The target is the glycerol operon regulatory protein.

Target sequence: MSIPDITDSANYVKSVLKAFAILEQLDSAGEMSIGELSSRLSMNKATVHRLVSTLKHAGYVNQNQDTKKYSNGMKLLTLGNRVAERAGIRRVARPYLEELAKLTGETVNLGIKAGDRIIYIDKIESKSTIKVGLDIGTSIPMHCTGLGKAYLSFMPEEEVEELINNTIFERFTEHSIVDKDTLRTSLLEIRERGYSIDDEEYVIGLICFGAPIFDYHGNPIAAVSVSCPKYRVESKHQKIYADYILGTASKISRQMGYSL

Starting binder: MREALRLLAQWLQLRFDPRTLTLYRPDGSRVEARPIPPPADAFIKGEDTMVFYVDDPGTNYYTTFEYDPDTGEIYVVLRRAR

Every structure and binding outcome described here is a computed prediction, with no experimental measurement behind it.

Round 1 makes two mutations in the binder, Q13L and Y61R. Loop residue Q13 rests against target Y231, while Y61, on strand 4, hydrogen-bonds to target E170 and lies against both it and F172. The double mutant is a far poorer predicted binder than the start, which remains the baseline. It cannot be placed reliably on the target, so its contacts are unknown and neither mutation can be singled out as the cause.

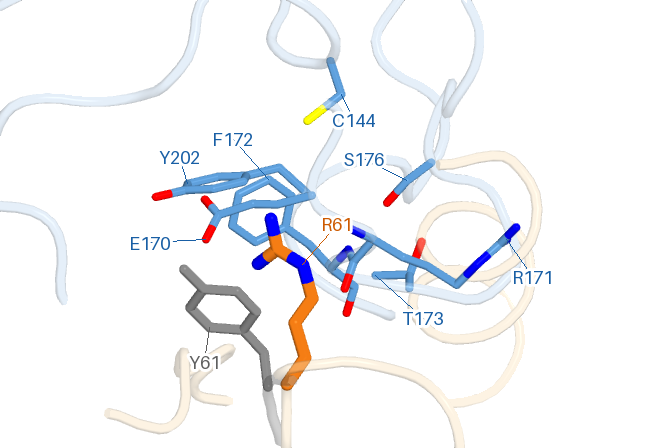
Y61R, overlaid on the starting pose near target E170, R171 and F172, with the old side chain in gray, the new one in orange and target residues in blue. Only one of the repeated predictions is pictured each time, with dashes for its possible hydrogen bonds; some don't hold up in repeat predictions, and the text doesn't count them.

Round 2 tries I74L on binder strand 5, where the isoleucine pairs its backbone with target T129 and K131 and leans on I130. The variant is predicted to bind better and becomes the baseline. Leucine keeps the same partners, and a backbone hydrogen bond appears elsewhere, between binder N60 and target R171. The binder may settle a little differently, but the local contacts do not explain the gain.

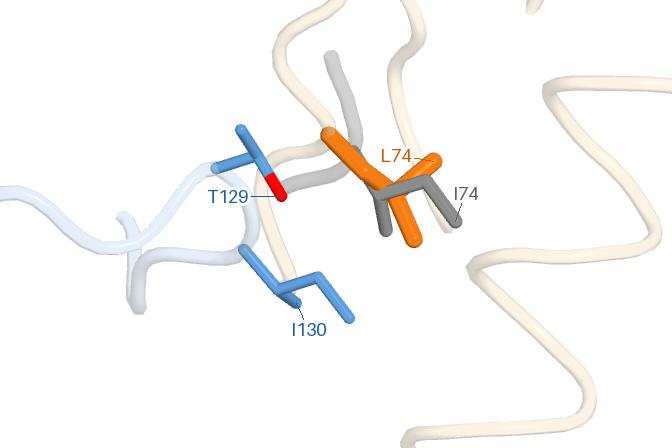
I74L beside target T129 and I130.

In round 3, L74A shortens the leucine that touches target I130 to a methyl group. Predicted binding is about the same, and leucine stays. Alanine still meets target I130 and pairs with K131, though no longer with T129. Binder N60 loses its bond to target R171 and binder E73 its salt bridge to target K131, while binder F65 gains contact with I130 and perhaps makes up for the smaller side chain.

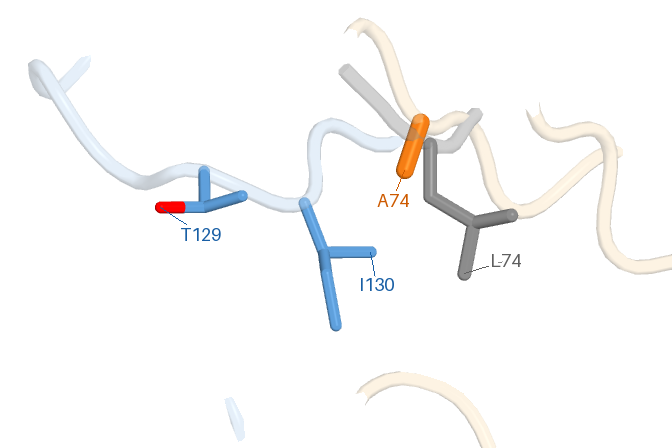
L74A with target T129 and I130.

Round 4 brings R82F to the binder's C-terminus, where the arginine has no lasting contact with the target. The variant performs on a par with the baseline in silico and is not kept. Phenylalanine finds no steady partner either, which probably explains why trading a charge for a ring matters so little.

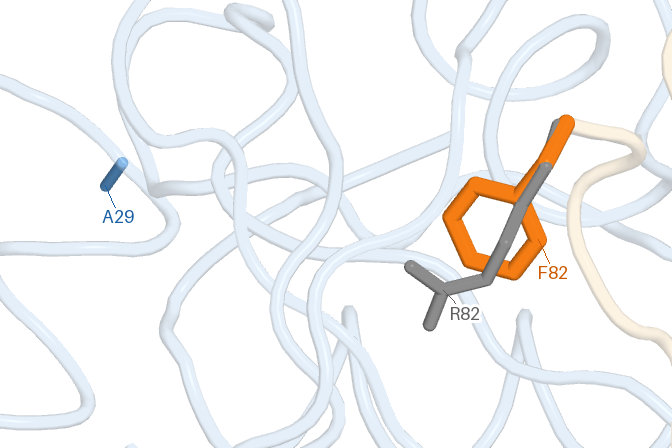
R82F, with target A29 nearby.

The mutation in round 5 is V77L, at a strand 5 valine that only grazes target G133. There is no clear predicted gain or loss, so the baseline stands. The longer leucine sits more fully against G133, while the bond from binder N60 to target R171 is lost. Extra contact at this glycine seems to be worth little.

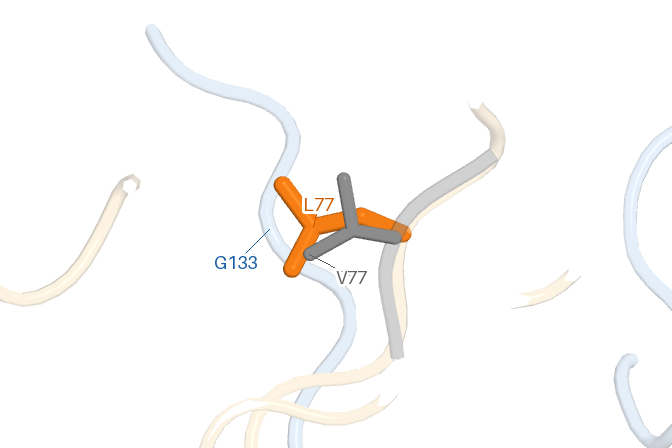
V77L next to target G133.

Round 6 tests R80Y, replacing a strand 5 arginine that forms a salt bridge with target E170. The variant is predicted to bind about as well as the baseline, and arginine is retained. Tyrosine makes no persistent target contact, and binder N60 again loses its backbone bond. The salt bridge appears dispensable, as ion pairs often are when water competes for both charges.

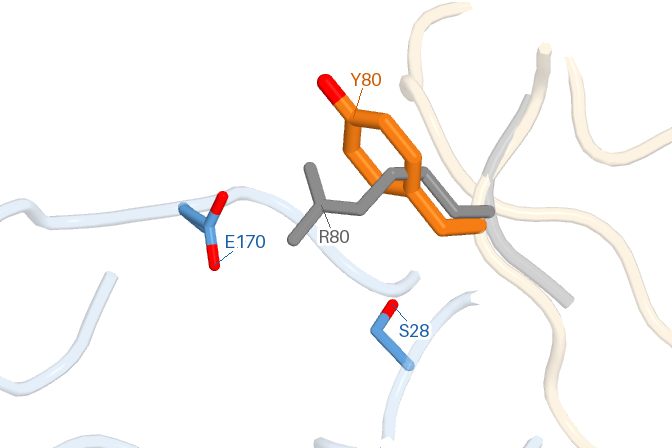
R80Y with target E170 and S28.

Round 7 turns to binder helix 1 with L7F, at a leucine lying against target I130. Predicted binding is weaker, and the mutation is dropped. Phenylalanine still touches I130. The bond from binder N60 to target R171 disappears, but it also does so in neutral variants, so a likelier cause is that the broad, rigid ring fits this spot less well than leucine.

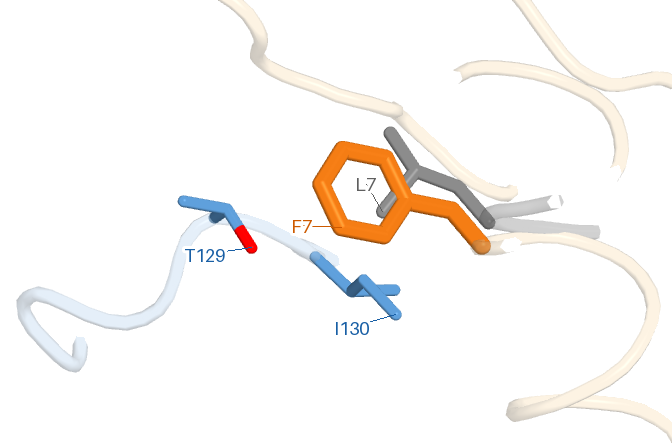
L7F beside target T129 and I130.

Round 8 combines D56V and T63Q. The binder's loop aspartate brushes target F172 and I204, and its strand 4 threonine has no stable partner on the target. The pair outperforms the baseline in silico, and both mutations are carried forward. Q63 reaches target I204, resting against it and hydrogen-bonding to its backbone, while V56 only skims target F172 and T173. Binder Y75 gains a hydrogen bond to target E125, and binder N60 loses its bond to R171. Glutamine's longer reach could account for the gain, as could removing a charge from beside nonpolar residues; this round does not separate the two.

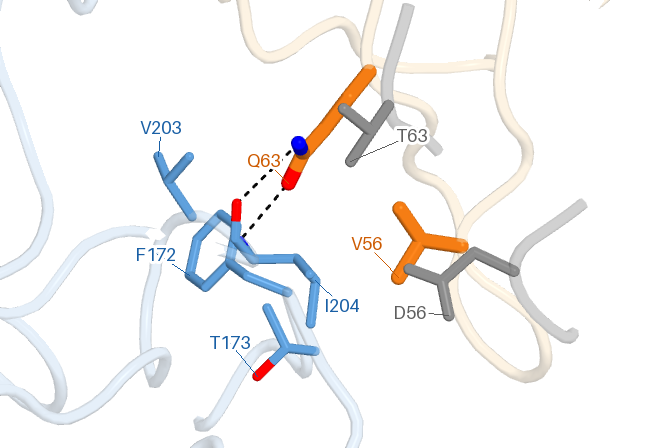
D56V and T63Q among target F172, T173, V203 and I204.

In round 9, V76R alters a strand 5 residue whose backbone pairs with target K131 and G133. The result is a large predicted loss, and valine stays. Arginine preserves the pairing and touches target V203, but the contacts of binder helix 1 are rearranged. Binder W11 loses target V132, L206 and its hydrogen bond to the I204 backbone, instead touching K131 and bonding to the G205 backbone. Binder Q10 also gains a hydrogen bond to target Y231. The long, charged side chain plausibly disturbs the tryptophan's nonpolar seat, at a cost the new contacts do not repay.

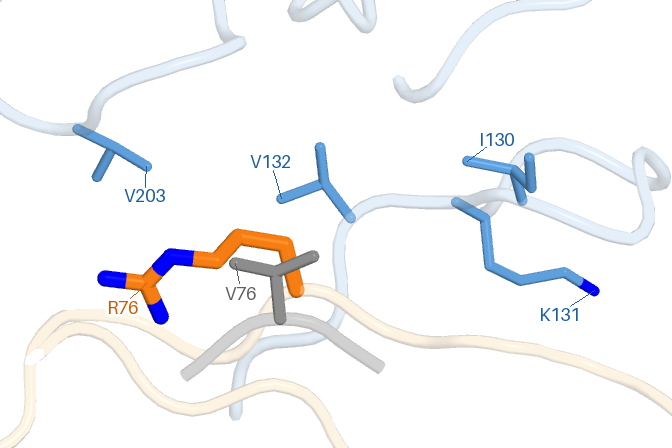
V76R with target I130, K131, V132 and V203.

Round 10 introduces Y53R on binder strand 3, where the tyrosine makes no sustained contact with the target. This variant is a better predicted binder and takes over as the baseline. Arginine has no steady target partner either, so the contacts leave the result unexplained. An effect on the binder's own fold or surface charge is possible.

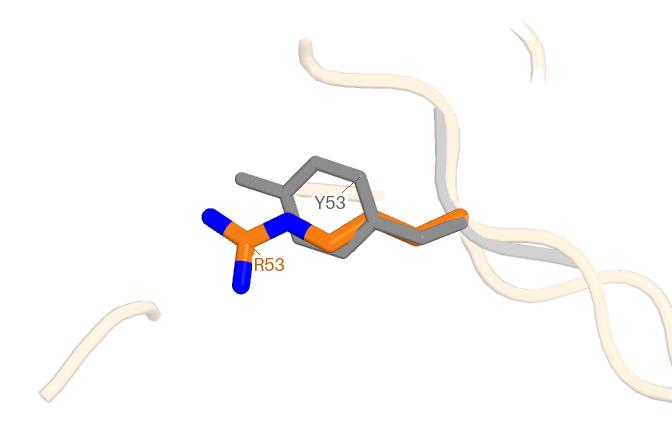
Y53R, with no target residue close enough to show.

Round 11 makes G72T at a strand 5 glycine in glancing contact with target T129. Predicted binding hardly moves, and glycine is kept. Threonine touches T129 just as lightly, suggesting that there is room for a side chain here but little for it to grip.

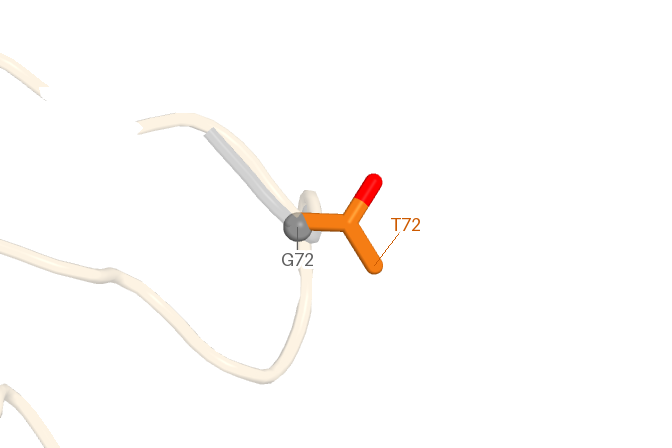
G72T on the binder, with no target residue within drawing range.

Round 12 applies Y61L to the tyrosine that hydrogen-bonds to target E170 and lies against E170 and F172. In silico the variant is level with the baseline, which is unchanged. Leucine keeps only F172. Binder T59 loses target F172 and T173, while binder W11, V56 and L78 pick up target K131, I204 and V203, respectively. The hydrogen bond to E170 therefore seems optional, at least when a nonpolar side chain still covers F172.

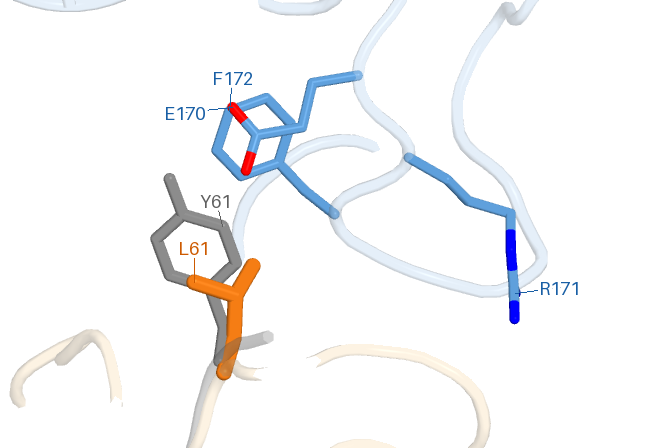
Y61L near target E170, R171 and F172, with the earlier binder overlaid on the new pose.

In round 13, L74I restores the starting residue in place of the leucine that touches target I130 and pairs with T129 and K131. The reversion is predicted to bind about equally well, and leucine remains. Isoleucine holds the same contacts, while target I130 gains binder V76 as a neighbor and loses binder L7. Leucine's advantage in round 2 thus appears to depend on the rest of the sequence.

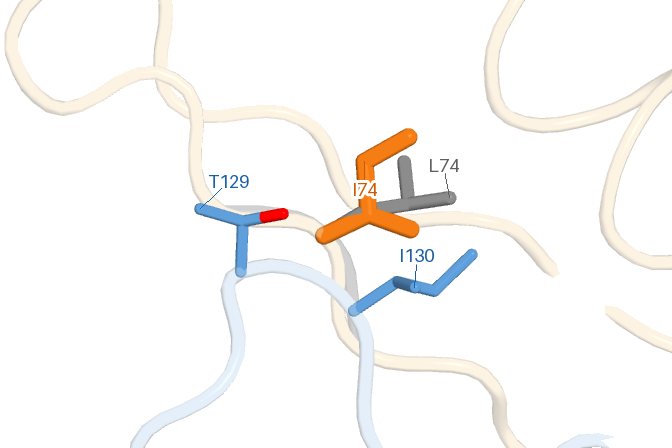
L74I beside target T129 and I130.

Round 14 examines Q10Y, at a helix 1 glutamine that rests on target Y231. The variant is predicted to bind far worse and is set aside. The new tyrosine still meets Y231, but binder T59 loses target T173 and binder Q63 no longer nestles against target I204. The bulky ring may shift the binder on its site, although these modest changes do not fully explain so large a loss.

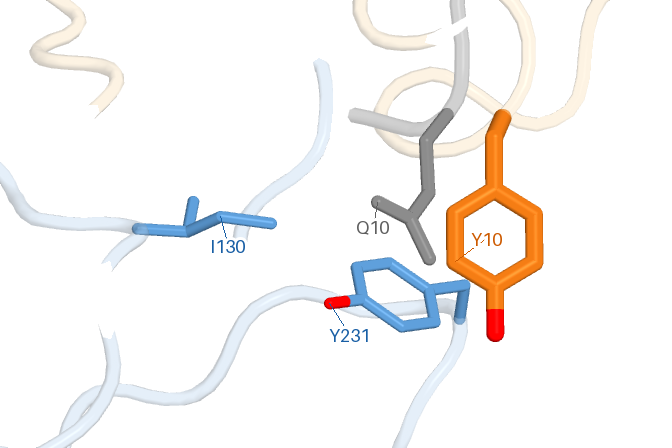
Q10Y with target Y231 and I130.

Round 15 places G46P in a binder loop, at a glycine with no regular target contact. The predicted outcome is essentially a tie, and the baseline holds. Proline does not engage the target either, and the loop apparently tolerates its stiffer backbone.

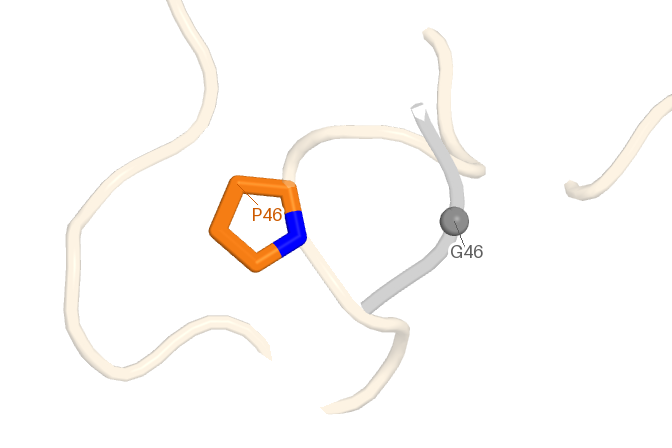
G46P, with the earlier binder overlaid on the new pose and no target residue near enough to show.

Round 16 tries Q63M, replacing the glutamine that lies against target I204 and hydrogen-bonds to its backbone. Predicted binding is little changed, so glutamine stays. Methionine gives up the hydrogen bond but keeps contact with I204. Binder W11, V56 and L78 gain target K131, I204 and V203, respectively, and binder T59 loses target T173. Reaching I204 may matter more than bonding to it, or the added contacts may offset the lost bond.

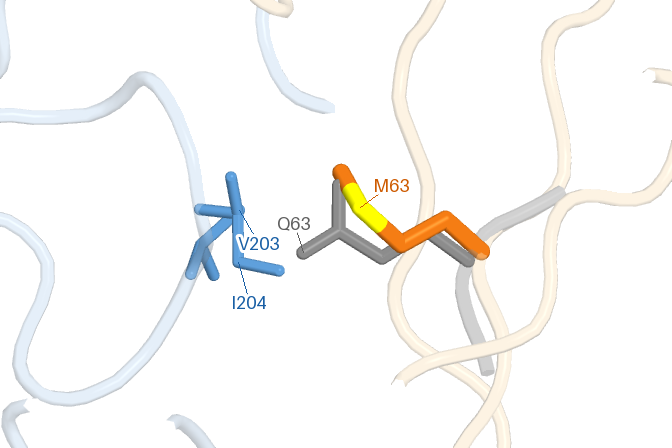
Q63M beside target V203 and I204.

The best design overall is the baseline set in round 10, carrying Y53R, D56V, T63Q and I74L. It is a far better predicted binder than the start, and its interface is modelled with confidence.

Final binder: MREALRLLAQWLQLRFDPRTLTLYRPDGSRVEARPIPPPADAFIKGEDTMVFRVDVPGTNYYQTFEYDPDTGELYVVLRRAR

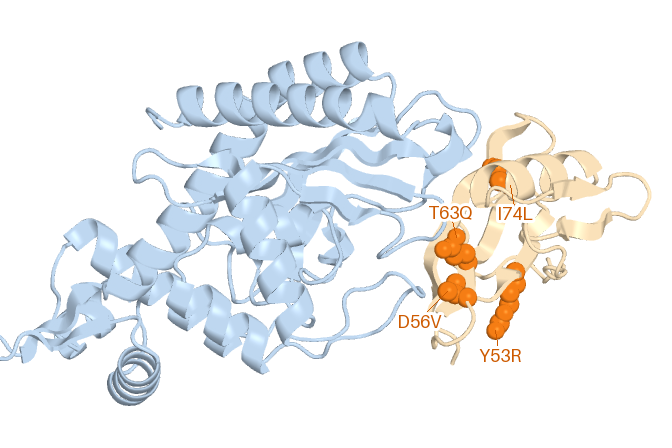
The final complex, with the target in pale blue, the binder in pale orange and the side chains that differ from the start as orange spheres.

For this target, the predictions favor a binder strand that pairs, through positions 74 and 76, with the backbone of target T129, K131 and G133. Alongside it, binder W11 sits among target I130, V132, G205, L206 and P229 and hydrogen-bonds to the I204 backbone; its importance is inferred from these contacts, since it is never mutated. The preferred side chains in this region are of modest size: valine at binder position 76, leucine at 7 against target I130, and glutamine at 10 against target Y231. Position 74 accepts leucine, isoleucine or alanine, with leucine ahead of isoleucine in only one background.

On binder strand 4, the predictions favor a long side chain at 63, glutamine or methionine, that reaches target I204, although the gain is seen only together with valine at 56. Tyrosine or leucine at 61 serves to cover target F172. Arginine is preferred to tyrosine at 53 for reasons the interface does not reveal, and either the salt bridge or the hydrogen bond to target E170 can be given up at little predicted cost. The changes to avoid are arginine at binder position 76, the aromatic replacements L7F and Q10Y, and the combination of Q13L with Y61R.